# A minibinder against an Imm50 family immunity protein

A glutamate sits in a helical stretch just beyond a β-strand of the Imm50 family immunity protein from *Streptomyces lavendulocolor*, placing a negative charge beside a largely hydrophobic surface. This site is the target of a 77-residue minibinder.

Target sequence: MGESDWTAILRSAEILRDAYPTPPDPSECTLQYFQIDEREASVTVGFETLQLPSHPPADWEGKRYNTVEFYLRFTNVKRLRVVGWDFTIRNAEVSVSRSDEGIQVALASEGSHIQFAANQCLVPRMRSYLSAQE

Starting binder: MIIYVGGKEILPLELNPNSDLEIEIELILPKEDLAEVAEEIVKYAEENGIPFTAPAEPEDDTWEIKMKNKTIILKAR

Predicted structure:
Amino acid sequence: MGESDWTAILRSAEILRDAYPTPPDPSECTLQYFQIDEREASVTVGFETLQLPSHPPADWEGKRYNTVEFYLRFTNVKRLRVVGWDFTIRNAEVSVSRSDEGIQVALASEGSHIQFAANQCLVPRMRSYLSAQE
Amino acid sequence: MIIYVGGKEILPLELNPNSDLEIEIELILPKEDLAEVAEEIVKYAEENGIPFTAPAEPEDDTWEIKMKNKTIILKAR
Repeated sequence: MGESDWTAILRSAEILRDAYPTPPDPSECTLQYFQIDEREASVTVGFETLQLPSHPPADWEGKRYNTVEFYLRFTNVKRLRVVGWDFTIRNAEVSVSRSDEGIQVALASEGSHIQFAANQCLVPRMRSYLSAQE
Repeated sequence: MIIYVGGKEILPLELNPNSDLEIEIELILPKEDLAEVAEEIVKYAEENGIPFTAPAEPEDDTWEIKMKNKTIILKAR
């Protein structure tokens, strides 16, 4: 389940890779957000991490923050299955791997899981803020 | 649509009636929220012209809403 190389398959992930020489492992992040948009054939998953970037974006200069949030948007999604998902789940084993049909994605926690295939994975947004969970 | 439980947003969900995308979603909800969430999904499908089949009345612990290539199942926690 090693996810240390997971960003190699991303498109337009410079936001994340520029800020983090070693990007956060989604399996060690807090799962914040899950969205399904079939009109665009996309799934968006949001993660929160206390791992702060060593090369933060320039527009964060002078900003006080202890938390970073980033999103993964998967496009051209196929065969989406959500099995027994309880939205109180905040941590999941996240697997993002390449296959001959594109990207295979799985999020699993106990007996609950989400899985789908996608053509691309983008990082559309990353932001920082101050959270009581410092 | 946005699915809410206890006033909290749990899933922004948009469906496309013209898509052949296979979607299978099983959600675990508090029992007291099943009927309301099921009604909102049915209203959403009706408002967007999405053909569906749903039981006239839900079973106690499960409500299943079927569409062409899509199935949404709500189960009690």

All structures and binding effects described here come from computation rather than measurement.

The glutamate is the target's Glu38. In the starting complex, it accepts hydrogen bonds from the binder's Asn16 backbone and Ser19 and forms a salt bridge with the binder's Lys70. The binder's second strand pairs with the target backbone around Ile36, while its third strand follows the target from Leu80 to Trp85. Each round makes one or more replacements in the best design so far and is judged against it. Replacements always refer to binder residues.

## The paired strands and their connecting loop

Round 1 introduces Ile10→Thr/Asn16→Gln, and the predicted effect on affinity is detrimental. The binder's Ile10, in the second strand, originally rests against target Phe87, and its loop residue Asn16 against target Glu38. Threonine offers less hydrophobic surface and glutamine needs more room, but the variant cannot be placed reliably, and neither replacement can be singled out.

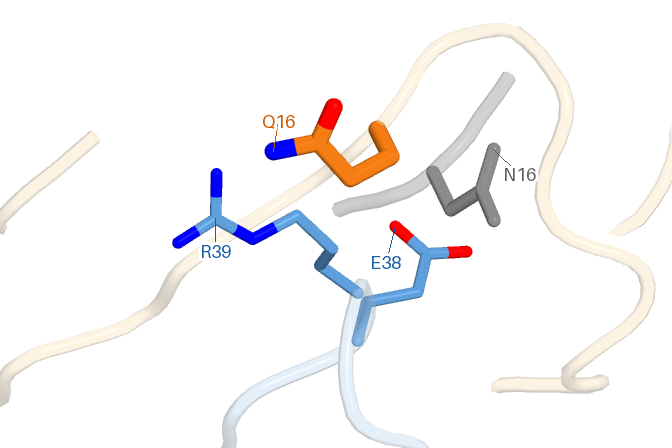
Asn16→Gln near target Glu38 and Arg39, with the old side chain in gray, the new one in orange and target residues in blue. In every panel, a dashed line is a polar contact in that particular model; the text follows the consensus of the predictions, so the two can differ.

Under Ser19→Asp, in round 2, modelled affinity moves sharply downward. The loop serine donates a hydrogen bond to target Glu38. No dependable complex emerges for the variant, but exchanging that donor for a negative charge probably turns attraction into repulsion.

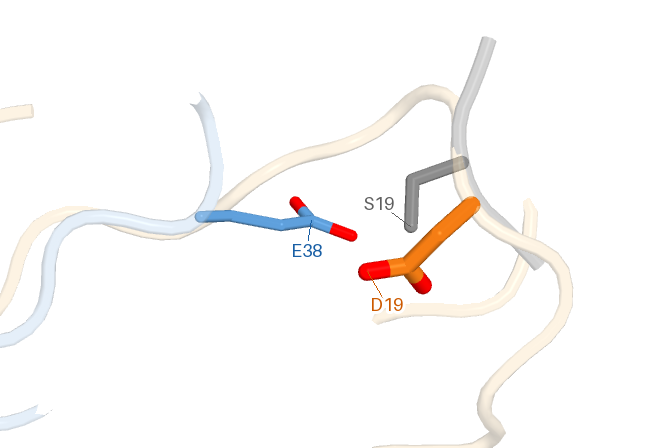
Ser19→Asp beside target Glu38, with the variant laid onto the earlier design's pose.

For round 3, our model suggests that Ile25→Trp/Lys70→Tyr greatly hinders recognition of the target. The binder's Ile25, in the third strand, fits against target Ile36 and Val82, where tryptophan may be too bulky. Tyrosine, in the fifth strand, cannot reproduce lysine's salt bridge to target Glu38. Either could contribute, and the new geometry is uncertain.

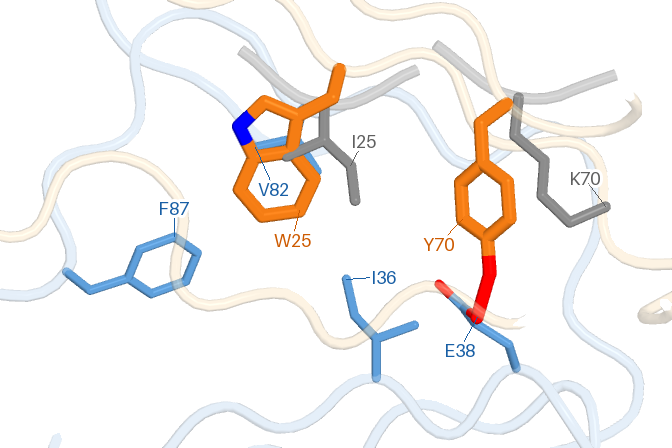
Ile25→Trp/Lys70→Tyr with target Ile36, Glu38, Val82 and Phe87.

Round 4 tests Ile28→Val, whose expected effect on affinity is unfavorable. This third-strand isoleucine lies against target Gly84, Trp85 and Asp86. Valine is one carbon smaller and may cover them less fully, although no trustworthy pose is available to confirm this.

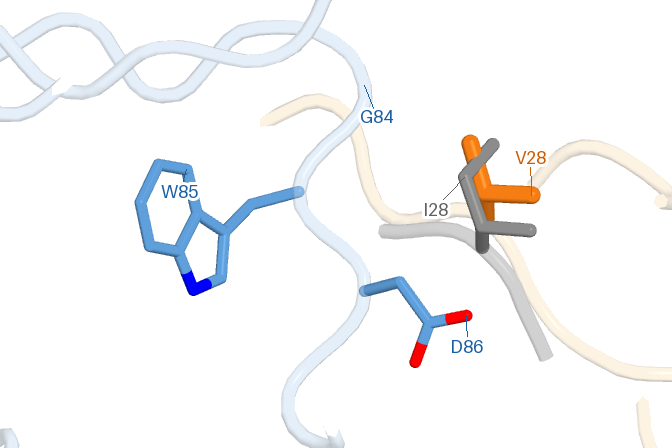
Ile28→Val against target Gly84, Trp85 and Asp86.

With Glu14→Asp in round 5, computed affinity falls. The binder's Glu14 makes backbone hydrogen bonds with target Ile36 and Glu38 and touches Asp37 and Arg39. Aspartate keeps the charge but is shorter and less suited to strands, which may loosen the pairing; its own contacts remain unresolved.

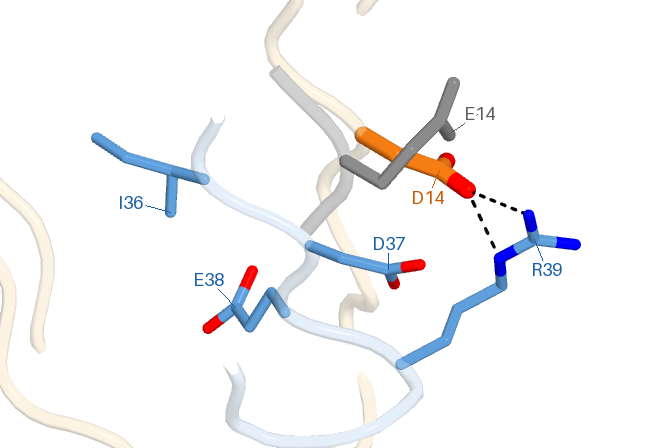
Glu14→Asp alongside target Ile36, Asp37, Glu38 and Arg39.

In round 6, the model suggests that Leu11→Val/Ile28→Val impairs recognition. The binder's Leu11 reaches from the second strand to target Phe34, Ile36 and Phe87. Shortening it along with Ile28 plausibly thins the packing of both strands, though the variant has no well-defined placement.

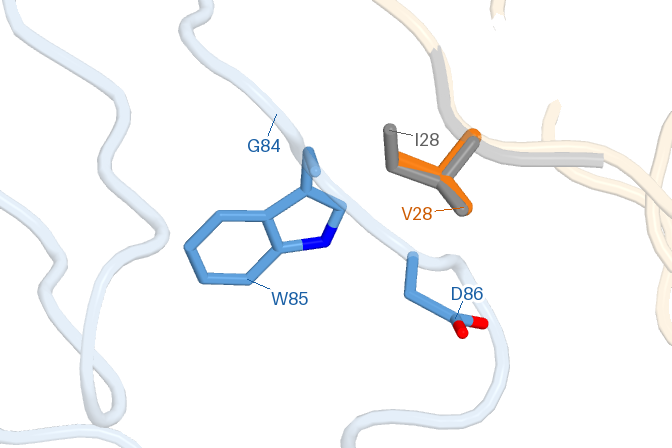
Ile28→Val, one of the paired replacements, near target Gly84, Trp85 and Asp86.

The predicted effect of Leu15→Tyr, in round 7, is detrimental. This loop leucine only grazes target Glu38 and Arg39, and the tyrosine variant cannot be positioned with confidence, so the contacts do not explain the loss.

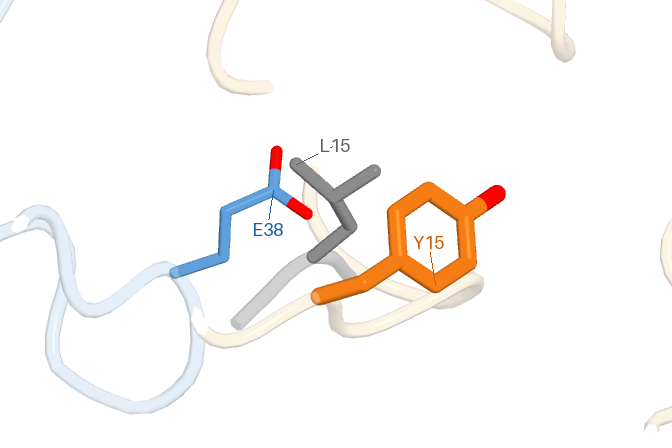
Leu15→Tyr near target Glu38.

Under Asn16→Ser, in round 8, the binder's predicted affinity moves upward. Serine keeps the backbone hydrogen bond and contact with target Glu38 and also touches Arg39, while the binder's Leu21 gains contact with target Val77. A smaller polar side chain may let the loop settle more comfortably. This variant becomes the best design so far.

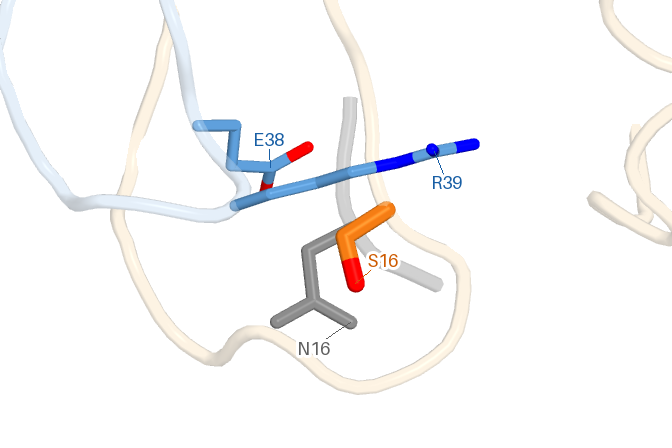
Asn16→Ser beside target Glu38 and Arg39.

## The hydrophobic face and its margins

For round 9, our model suggests that Val5→Lys/Ile25→Leu leaves recognition essentially unchanged. Leucine retains the contacts with target Ile36 and Val82 and adds Leu80, whereas lysine in the first strand gives up valine's contact with target Phe87. The binder's Pro12 picks up target Phe34 and Phe87 as its Leu11 and Ile10, respectively, lose them. Gains and losses may cancel, and the pair is not kept.

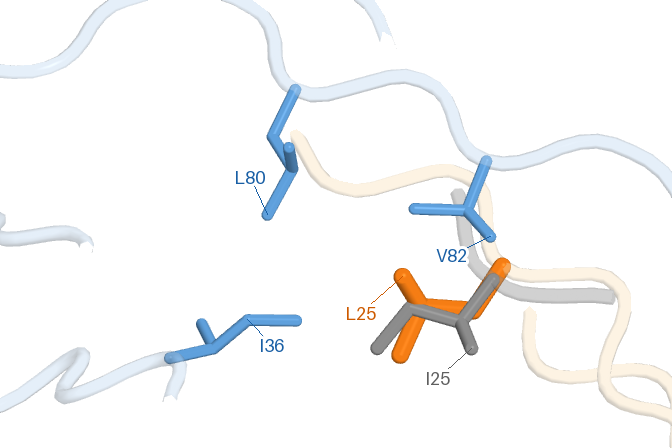
Ile25→Leu among target Ile36, Leu80 and Val82.

Round 10 brings Pro12→Lys, with no appreciable effect on affinity expected. Unlike proline, lysine has a backbone NH, and the second strand gains a hydrogen bond to target Phe34. Contact with target Tyr33 disappears, however, as does the packing of binder Ser16 against target Glu38 and Arg39. The exchange appears even, and proline stays.

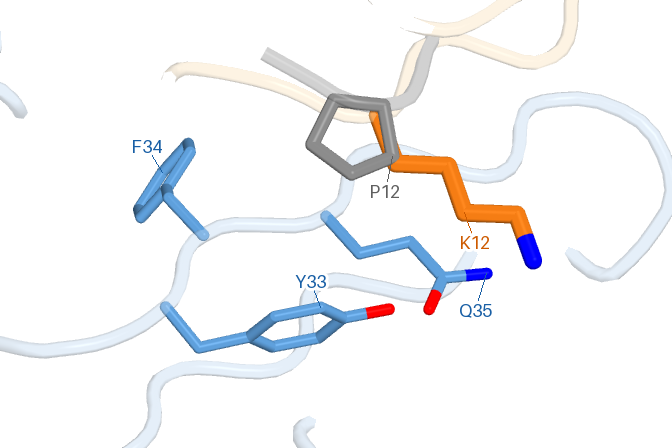
Pro12→Lys beside target Tyr33, Phe34 and Gln35.

With Ile2→Glu in round 11, modelled affinity declines. Neither side chain touches the target consistently, and a new contact between binder Leu29 and target Phe87 does not account for a loss. A charge in the first strand may instead unsettle the binder's own fold.

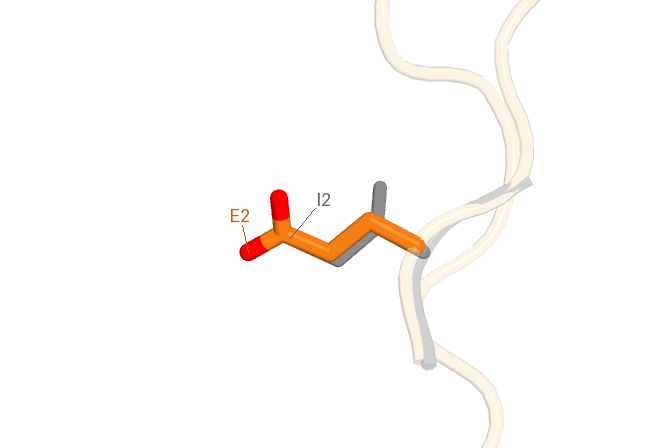
Ile2→Glu, with no target residue close enough to be drawn.

In round 12, the model suggests that Glu26→Thr/Tyr44→Glu severely hinders recognition. In the third strand, threonine keeps backbone pairing with target Val82 and Gly84 but loses it with Trp85. It also lacks glutamate's packing against target Val83 and Gly84 and its side-chain bond to the Gly84 backbone, and binder Ile28 no longer rests on target Trp85. The strand end may be fraying, but the helix replacement, which removes a glancing contact with target Arg39, could also matter.

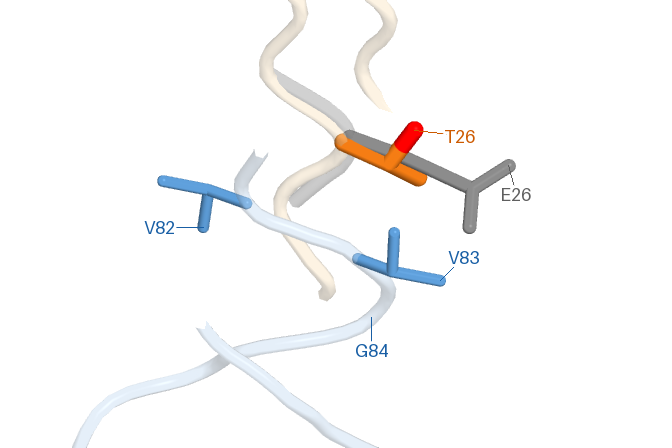
Glu26→Thr along target Val82, Val83 and Gly84.

## Around the target's Ile36 and Glu38

Round 13 combines Lys8→Asp/Lys70→Tyr, and the computed effect on affinity is strongly detrimental. The first replacement removes a second-strand positive charge near target Arg90, which should relieve repulsion, while the second removes the salt bridge to target Glu38. No reliable complex results. Suspicion falls on Lys70→Tyr, shared with round 3, although it is never tested alone.

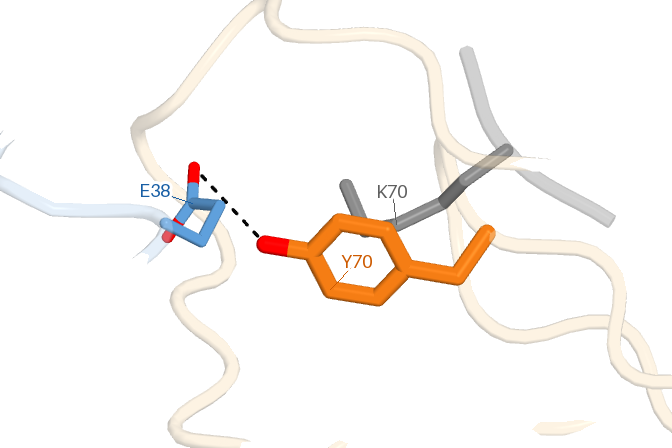
Lys70→Tyr near target Glu38.

Under Pro12→Met/Ser19→Asp, in round 14, predicted affinity moves downward. Methionine gains the backbone bond to target Phe34, as lysine does, but aspartate sets its charge beside target Glu38. The binder's Ser16 also loses its packing against target Glu38 and Arg39, and its Leu21 leaves target Val77. This fits the repulsion proposed in round 2.

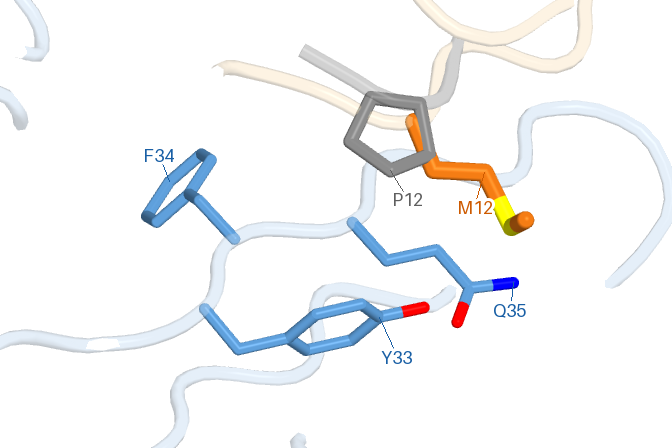
Pro12→Met beside target Tyr33, Phe34 and Gln35.

For round 15, our model suggests that Asn69→Arg weakens recognition. This loop asparagine hydrogen-bonds to target Glu38. Arginine, despite its complementary charge, finds no lasting target contact, and binder Ser16 stops packing against the glutamate. Reach and geometry seem to matter more than charge here.

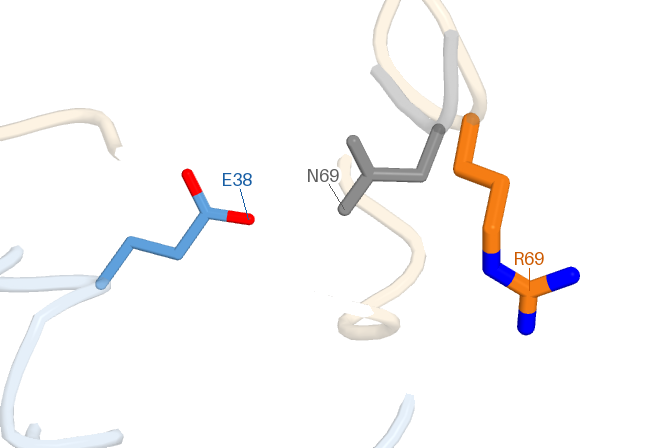
Asn69→Arg near target Glu38.

The expected effect of Leu13→Pro, in round 16, is a large loss of affinity. Leucine lies against target Ile36, between binder residues that pair with the target backbone. Proline probably distorts this stretch of the second strand, although the variant's placement is too uncertain to show it.

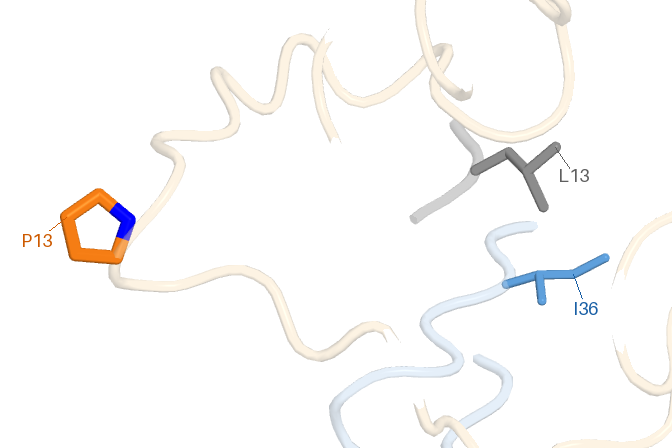
Leu13→Pro beside target Ile36, with the variant laid onto the earlier design's pose.

With Asn69→Tyr in round 17, computed affinity drops steeply. No convincing bound arrangement is found. Like arginine, tyrosine is much larger than asparagine and may be unable to reproduce its hydrogen bond to target Glu38.

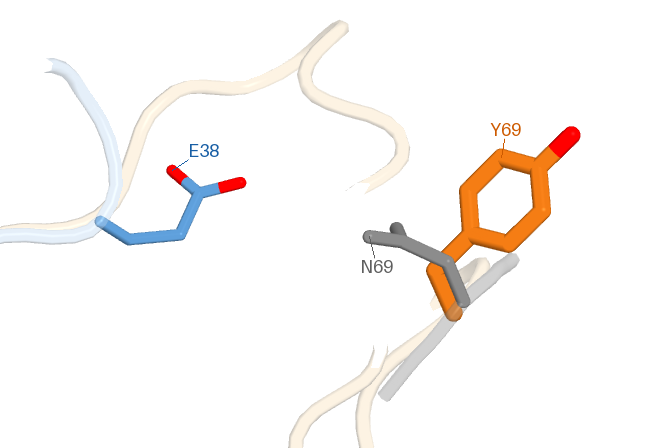
Asn69→Tyr near target Glu38.

## The third strand and the periphery

In round 18, the model suggests that Glu24→Tyr/Ile28→Val enhances recognition. Tyrosine preserves the backbone pairing with target Leu80 and Val82 and trades a salt bridge with Arg81 for packing against Arg81 and Val83. Valine keeps isoleucine's contacts, while binder Leu21 loses touch with target Glu38. An aromatic ring suits arginine and valine neighbors, and Ile28→Val alone is unfavorable in round 4, so tyrosine may supply the gain, but it is never tested separately. Both replacements are carried forward.

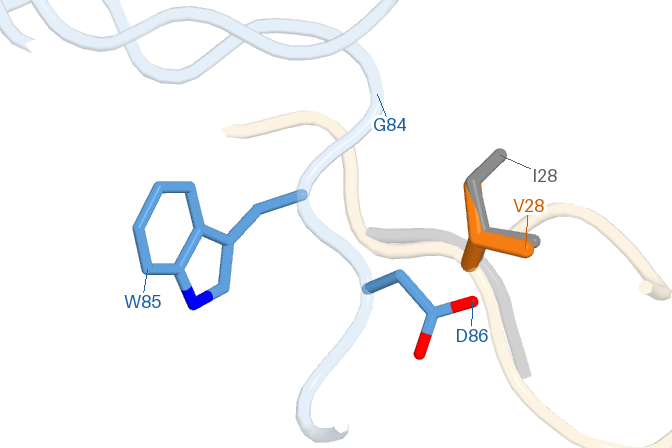
Ile28→Val with target Gly84, Trp85 and Asp86.

Round 19 introduces Tyr4→Arg/Glu57→Asp, and the predicted effect on affinity is strongly detrimental. Neither the first-strand position nor the loop position engages the target steadily, before or after. Binder Leu21 regains contact with target Glu38, which leaves the loss unexplained.

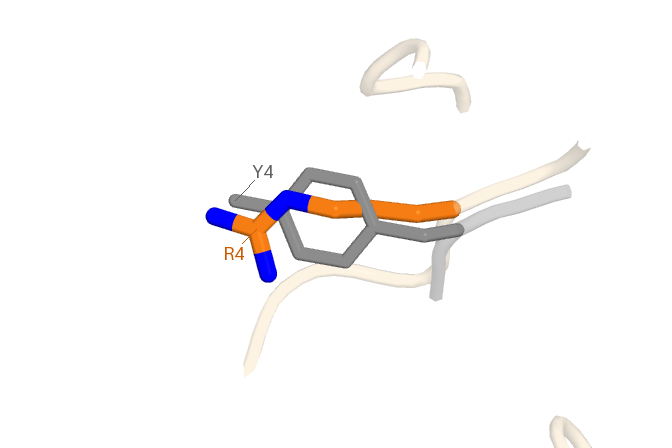
Tyr4→Arg, with no target residue near enough to appear.

## The interface as a whole

The best design overall comes from round 18 and carries Asn16→Ser/Glu24→Tyr/Ile28→Val. Its predicted binding is far better than that of the starting binder, and its interface is modelled with confidence.

Final binder: MIIYVGGKEILPLELSPNSDLEIYIELVLPKEDLAEVAEEIVKYAEENGIPFTAPAEPEDDTWEIKMKNKTIILKAR

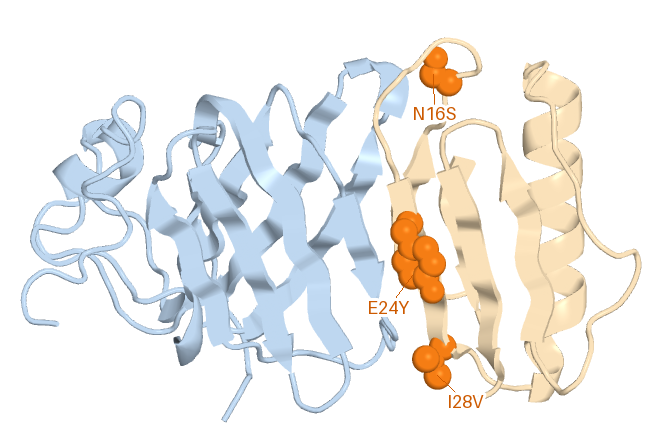
The whole final complex, with the target in pale blue, the binder in pale orange and side chains that differ from the start as orange spheres.

The predictions favor a binder that pairs backbone to backbone along both sides of the site: binder positions 12 and 14 with target Ile36 and Glu38, and alternate positions from 22 to 28 with the target stretch from Leu80 to Trp85. Aliphatic side chains at binder positions 5, 10, 11, 13, 23 and 25 cover target Phe34, Ile36, Leu80, Val82 and Phe87. Binder position 12 tolerates lysine, and position 25 appears to accept leucine.

Around target Glu38, the predictions favor compact polar residues and a positive partner, supplied by the binder's Ser16, Ser19, Asn69 and Lys70. Along the third strand, they favor the binder's Tyr24, lying over target Arg81 and Val83, in combination with its Val28, while its Glu26 reaches the backbone of target Gly84.

They disfavor an acid at binder position 19, large side chains at 69, proline at 13, aspartate at 14, tyrosine at 15 and valine at 28 on its own. Tryptophan at 25, threonine at 26 and tyrosine at 70 are also suspect, though seen only alongside other replacements. New charges at binder positions 2 and 4 accompany predicted losses too, so even residues that do not touch the target call for care.